Shaping a minibinder for a Leptospira sporulation and cell division repeat protein

How can a small protein cover a surface where oily side chains lie among lysines and an arginine? Burying nonpolar groups is favorable, but any charge or backbone group stripped of water needs a new partner. This is the problem posed by a site of helix, strand and loops on the sporulation and cell division repeat protein of Leptospira interrogans, shown here as what may be a single domain.

Target sequence: MNSKESISGVNGDSKILYPPQAGETNYLVVVGTSDSLQAVGLGKRILMARNEFKGRIFRSSKGELYLGYFYSEEEAKEALEKIQPLNDPLFHSAKVRALKL

Starting binder, 93 residues: MKVKLKEKLIPLFPSDDDDLTTIINLYEYKGKNYLAWFYVEKNKDEYEDIDDGYVKSAFLPSTKNPIIPLVDKKYTLKQMEKKIEKLIIKINQ

This is the structural model for those sequences.
Amino acid sequence: MNSKESISGVNGDSKILYPPQAGETNYLVVVGTSDSLQAVGLGKRILMARNEFKGRIFRSSKGELYLGYFYSEEEAKEALEKIQPLNDPLFHSAKVRALKL
Amino acid sequence: MKVKLKEKLIPLFPSDDDDLTTIINLYEYKGKNYLAWFYVEKNKDEYEDIDDGYVKSAFLPSTKNPIIPLVDKKYTLKQMEKKIEKLIIKINQ
């Protein structure tokens, strides 16, 4: 009844390790990719460089690339610092976005 | 105006022990945010649109009553999104 307890308590059916927390401020790291193909490509580079982000890599239907969900601004900034030096201008310009739920 | 979809998050490289994935939508209505979860069949290609996948279940965690698709019907993600939007409107009446 460890980390799995929090997952089943939020979504019932889902296997998301880091689900958004209703009623809280959640944080995303946003990479400004322009389409799904670019998002998948850069997302794969994040996964290969930083395997600890497995299960935290998302895209929007508009093709933006996200890391999350983070539950504090500090966590999100730490993640941002890990991807910013990766070799692509879009990683260098990535930013944290707060989501108030 | 009506319910606004602010964000739709589609997992990349999800866990590989399931043929389903979870889509997360953030909606806004009357100054409040609503988070919706859709447990959906994965597309074969990660860069394809998942909107055509069939939904197994949907949840609105900010409510006490999750929505579950009818067992004798198959709804696409687009269809379930419309149902969630209608529920958000209804709970604000």

Every structure and verdict here comes from computation, and no affinity has been measured.

In the starting model, the binder's first strand runs along target I57 to R59 and leads into a loop that meets the target helix bearing V40 to L47. Each design makes one or two replacements in the running best, initially the starting binder, and is compared with it.

Design 1. What happens with L12E in the loop after the binder's first strand, together with L26A in its second strand?

Prediction: The pair is expected to hurt badly. Binder L12 rests against target V40, I57, F58 and R59 and makes a backbone hydrogen bond with I57, while binder L26 only grazes the target's tail. The variant has no reliable placement. A carboxylate in largely nonpolar surroundings is a plausible cause, although alanine could also weaken the binder's fold.

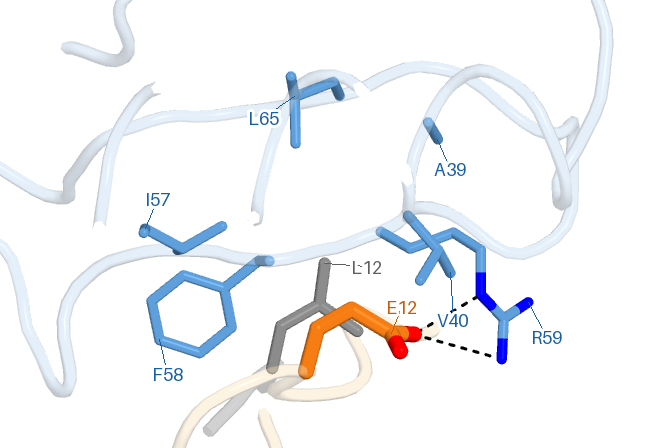
L12E near target V40, I57, F58 and R59, with the old side chain gray, the new one orange and target residues blue. Each close-up shows one of several predicted models, with close polar atoms joined by dashes; only those that persist from model to model count as bonds in the text.

Design 2. How do the loop replacements F13L and E48R fare together?

Prediction: This design scores below the running best. Binder F13 lies against target V40, G43, K44, L47 and I57, and the backbone of binder E48 hydrogen bonds to target R59. Afterward the model cannot settle on a binding position. Leucine may cover too little surface, or the new arginine may repel target R59; the two effects cannot be separated.

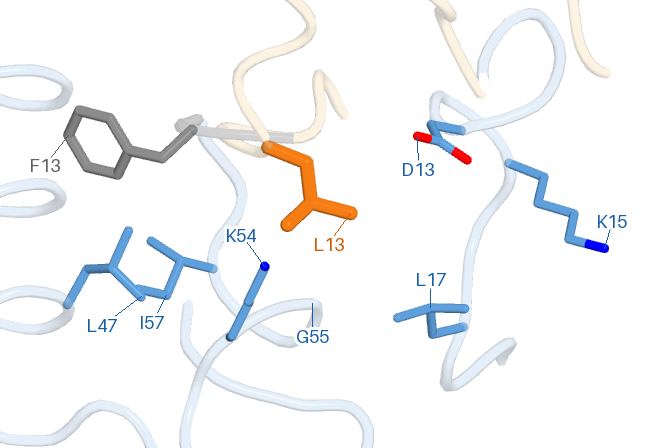
F13L with target residues including L47, K54, G55 and I57.

Design 3. What does F13R do on its own?

Prediction: It is predicted to be damaging. Arginine holds none of the phenylalanine's contacts steadily. The binder shifts, and its L12 gains target G43 but loses F58 and R59. A flexible, charged side chain probably suits this mostly nonpolar patch poorly, especially beside target K44.

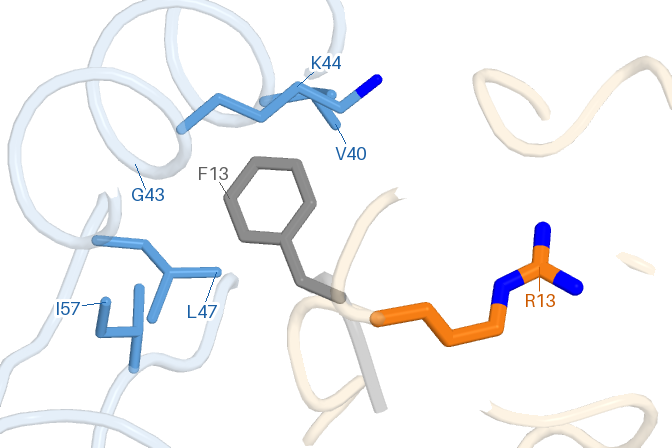
F13R with target V40, G43, K44, L47 and I57.

Design 4. What follows from Y39K in the binder's third strand?

Prediction: It is predicted to be tolerated, with no real gain. The tyrosine only brushes target D13 and S14, whereas lysine hydrogen bonds to the backbone of target K15 and touches I16. The binder moves, bringing its L9 against target S60. The new bond may merely replace one with water.

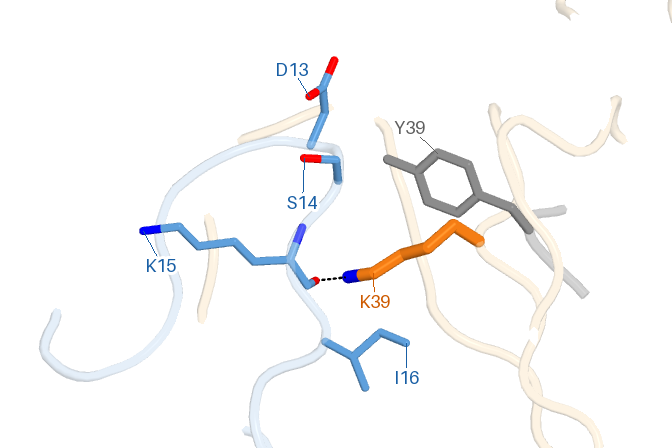
Y39K with target D13, S14, K15 and I16.

Design 5. How does the binder respond to E48Q?

Prediction: The design scores level with the running best. The backbone hydrogen bond to target R59 fades to a glancing contact, while binder Y39 gains target S14 and K15, and binder Y47 gains V40. The negative charge here seems dispensable.

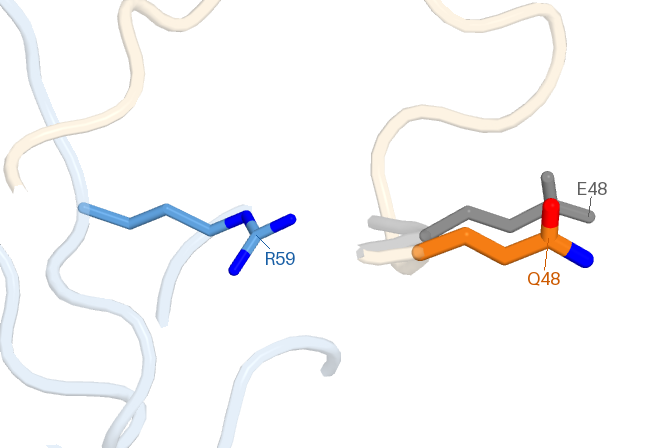
E48Q with target R59.

Design 6. What comes of combining K8E, in the binder's first strand, with F13H?

Prediction: Together they are expected to hurt. Binder K8 has only marginal contact with target R59 to S61, while F13 sits against the target helix and I57. No dependable complex emerges. Histidine's smaller, more polar ring is the likelier culprit, but the charge reversal at position 8 may contribute.

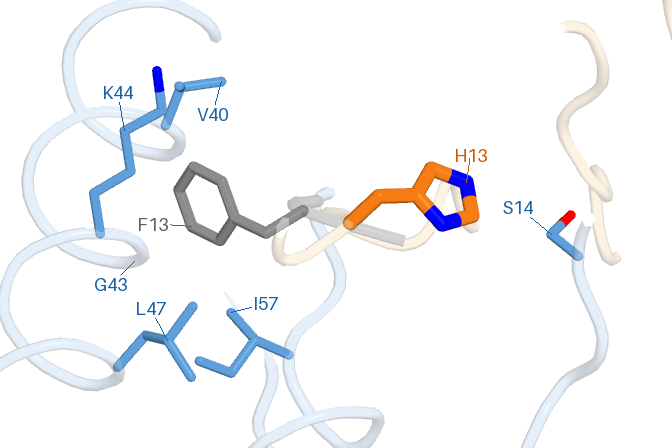
F13H with target V40, G43, K44, L47 and I57.

Design 7. What is the effect of K8N?

Prediction: It is expected to make little difference. Asparagine hydrogen bonds to the backbone of target S61, which lysine only skims. As the binder shifts, its D51 forms a salt bridge with target R59, but its L9 loses target Y66 and its W37 loses P19. The gains and losses may cancel.

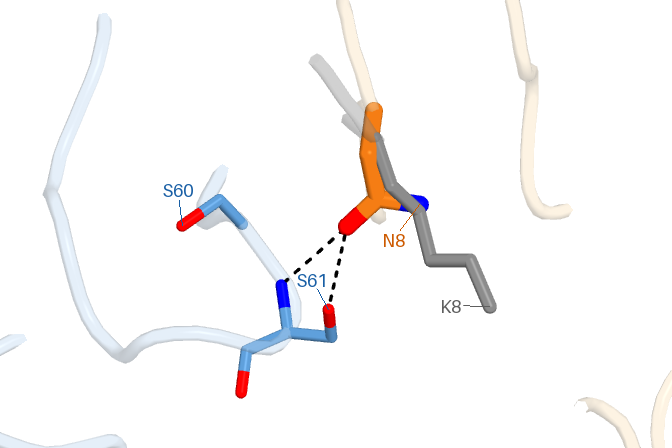
K8N with target S60 and S61.

Design 8. How does I10M, in the same strand, fare?

Prediction: It scores below the running best. Binder I10 pairs its backbone with target R59 and leans on R59 and S61; with methionine, the binder's placement becomes uncertain. Both residues are nonpolar, but isoleucine branches close to the backbone and favors a strand shape, which may support the pairing.

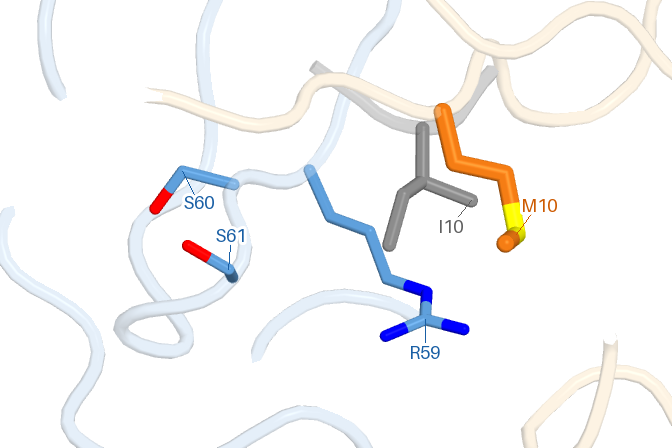
I10M with target R59, S60 and S61.

Design 9. What happens with F13W?

Prediction: Tryptophan is predicted to be damaging. It touches the same target residues as phenylalanine, V40, G43, K44, L47 and I57, so contacts alone do not explain the result. The binder does shift, suggesting that the larger ring fits only at some cost.

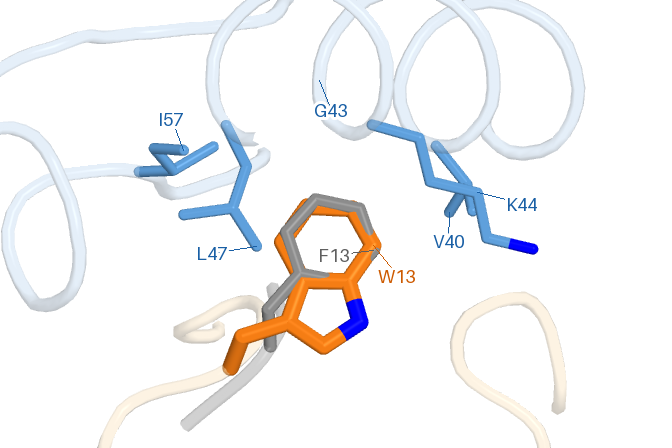
F13W with target V40, G43, K44, L47 and I57.

Design 10. What do I10P and L35F, in the binder's first and third strands, do together?

Prediction: The design scores far below the running best. Binder I10 pairs with target R59, and binder L35 rests on target P20 and L101, but the variant finds no trustworthy position. Proline lacks the backbone NH used in strand pairing and probably disrupts it. The bulkier phenylalanine may share the blame.

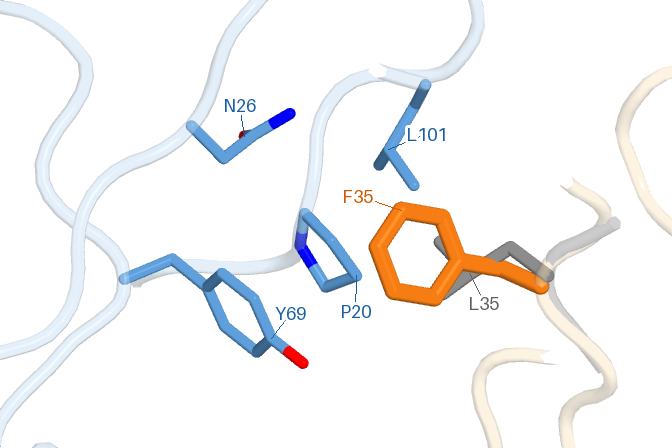
L35F, laid onto the earlier design's pose, with target P20, N26, Y69 and L101.

Design 11. What does L5K, early in the binder's first strand, change?

Prediction: It is predicted to be tolerated, without benefit. Neither side chain keeps in touch with the target, which probably explains the indifference. Elsewhere, binder Y47 gains contact with target V40 and a backbone hydrogen bond to R59.

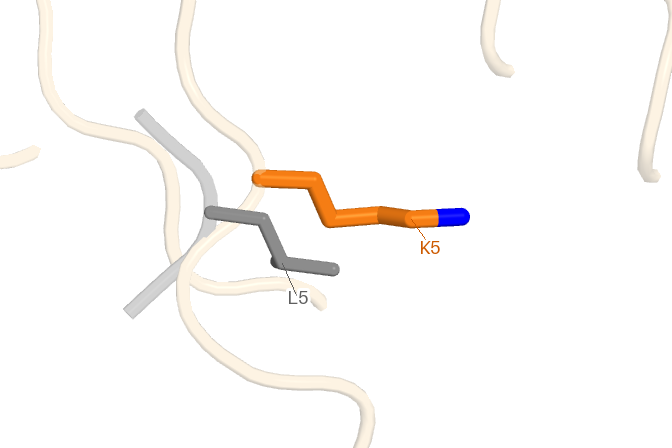
L5K, with no target residue close enough to be drawn.

Design 12. How does L9V, farther along that strand, fare?

Prediction: It is expected to help greatly, and becomes the running best. Leucine touches target F58, Y66 and Y69, while valine keeps F58 and Y66. The binder resettles, with its E7 lying against target S60 and Y66 and its K8 backbone hydrogen bonding to S61. The shorter, strand-favoring valine may let the two chains pair more closely.

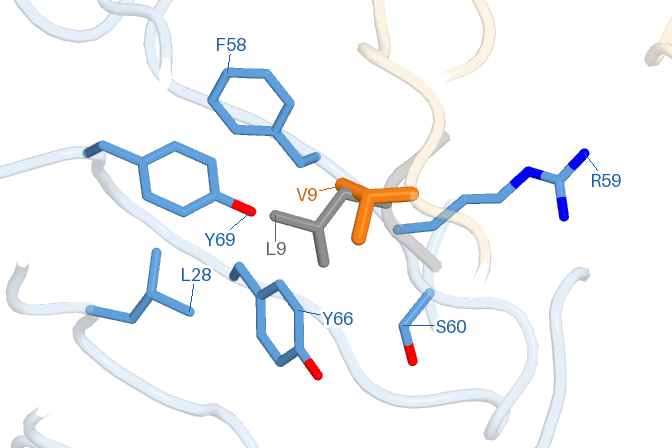
L9V with target F58, R59, S60, Y66 and Y69.

Design 13. With V9 in place, what follows from the loop replacements L12R and I67L?

Prediction: They are predicted to be severely damaging. Beforehand, binder L12 nestles among target V40, I57, F58 and R59, and binder I67 touches target V10. Afterward no credible binding position remains. I67L is chemically mild, so suspicion falls on placing a charge in a nonpolar recess beside target R59, though neither replacement is tested alone.

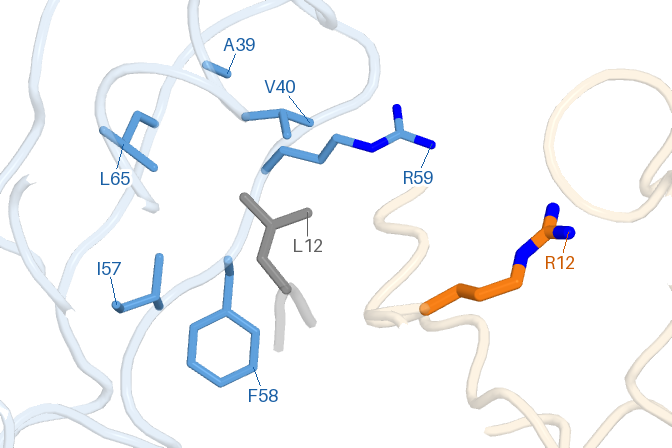
L12R, laid onto the earlier design's pose, with target V40, I57, F58 and R59.

Design 14. What comes of P11Q and L20T, in the binder's first and second strands?

Prediction: The pair is predicted to be advantageous and joins V9 in the running best. Glutamine keeps proline's contact with target F58, and threonine hydrogen bonds to target K4, where leucine had no lasting partner. The binder shifts, so that its T22 and I24 leave target I16 and its I24 reaches Y69. The new bond may help, as may a less constrained backbone at position 11, but neither replacement can take sole credit.

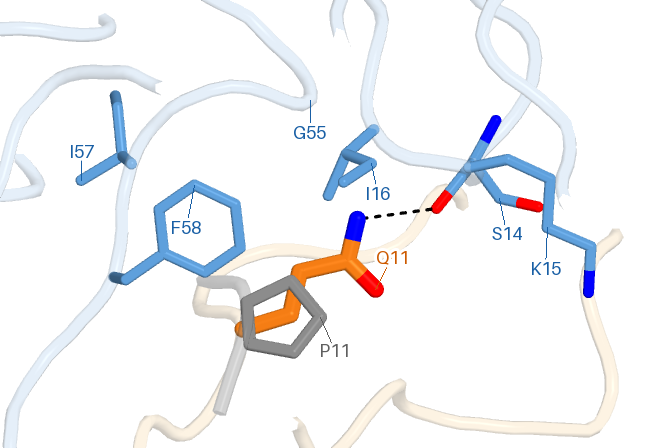
P11Q with target residues including I16, G55, I57 and F58.

Design 15. What is the effect of P69E in a binder loop?

Prediction: The design scores about the same as the running best. Neither proline nor glutamate holds a contact with the target, so the added charge probably stays in water.

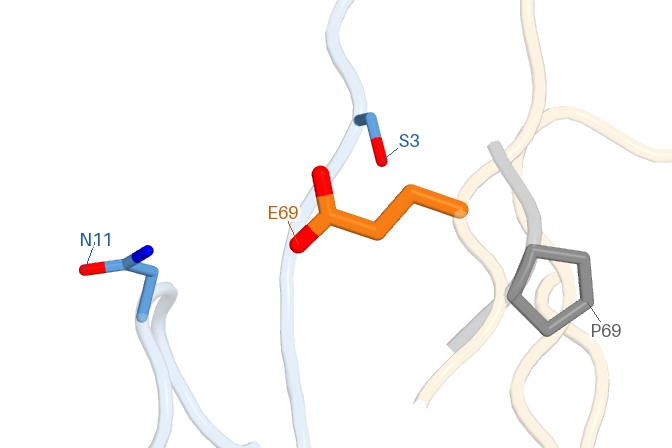
P69E, with the old binder laid onto the new pose, and target S3 and N11.

Design 16. How do K8H and S57E, in the binder's first and fourth strands, fare?

Prediction: They are expected to neither help nor hurt. Histidine preserves the backbone hydrogen bond with target S61 and also rests against that residue. Serine grazes target K4 and E5, and glutamate only K4. Binder I24 gains target F58 and binder W37 gains L17, to no net benefit. Position 8 seems to work mainly through its backbone.

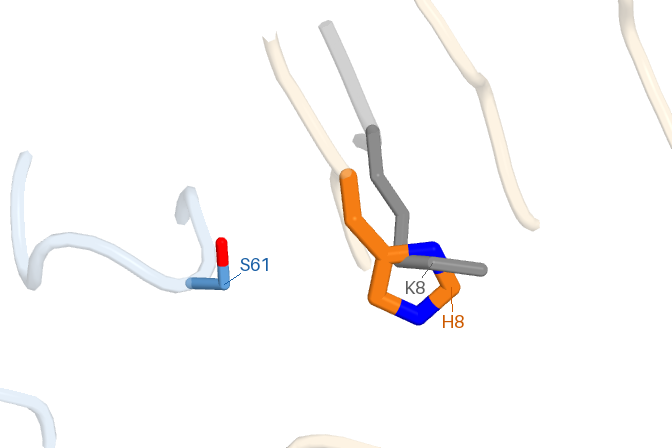
K8H with target S61.

Design 17. What does F59I, in the binder's fourth strand, do?

Prediction: It is predicted to be tolerated, with no improvement. Phenylalanine lies against target K4 and E5, whereas isoleucine meets P19. Binder I24 also gains target F58, and binder Y39 gains I16. One set of peripheral contacts appears to substitute for another.

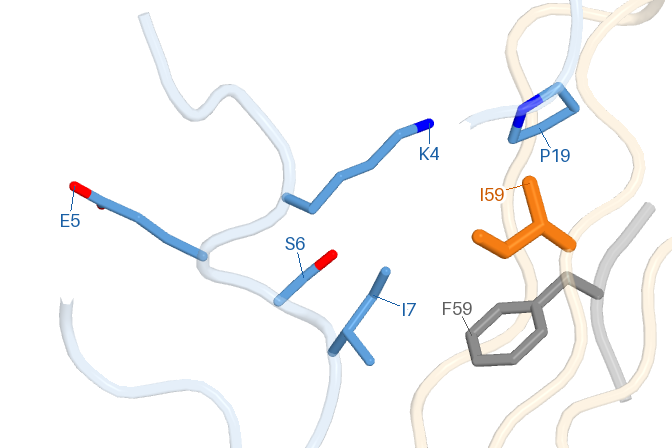
F59I with target K4, E5, S6, I7 and P19.

The overall best is design 14, carrying L9V, P11Q and L20T. It scores far above the starting binder, and its interface is modelled with confidence.

Final binder: MKVKLKEKVIQLFPSDDDDTTTIINLYEYKGKNYLAWFYVEKNKDEYEDIDDGYVKSAFLPSTKNPIIPLVDKKYTLKQMEKKIEKLIIKINQ

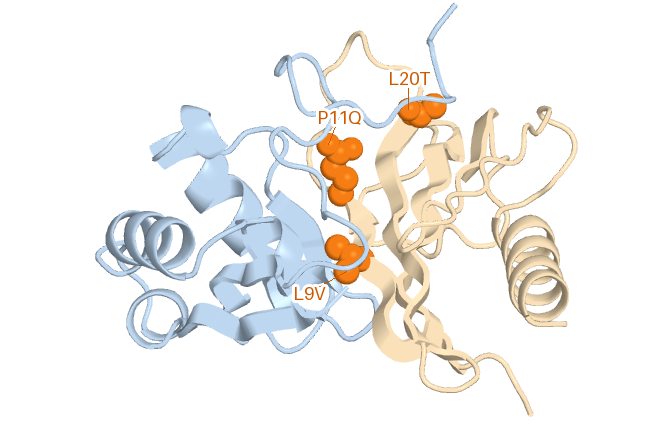
The final complex, with the target pale blue, the binder pale orange and side chains that differ from the start as orange spheres.

The predictions favor an interface carried by binder positions 7 to 13, with backbone hydrogen bonds from binder 8, 10 and 12 to target S61, R59 and I57. They favor compact valine at 9, against target F58 and Y66, and branched isoleucine at 10. Leucine at 12 and phenylalanine at 13 cover the nonpolar surface between the target's strand and helix. Glutamine at 11 and threonine at 20, which bonds to target K4, are favored as a pair. Binder W37 adds contact with target I16, P19 and P20, though its importance is untested.

Binder positions 5, 8, 39, 48, 57, 59 and 69 each tolerate at least one alternative, and added contacts there bring no predicted gain. The predictions argue against methionine at 10 and against arginine or tryptophan at 13. On evidence from paired replacements, they also suggest avoiding proline at 10, smaller side chains at 13, and either charge at 12.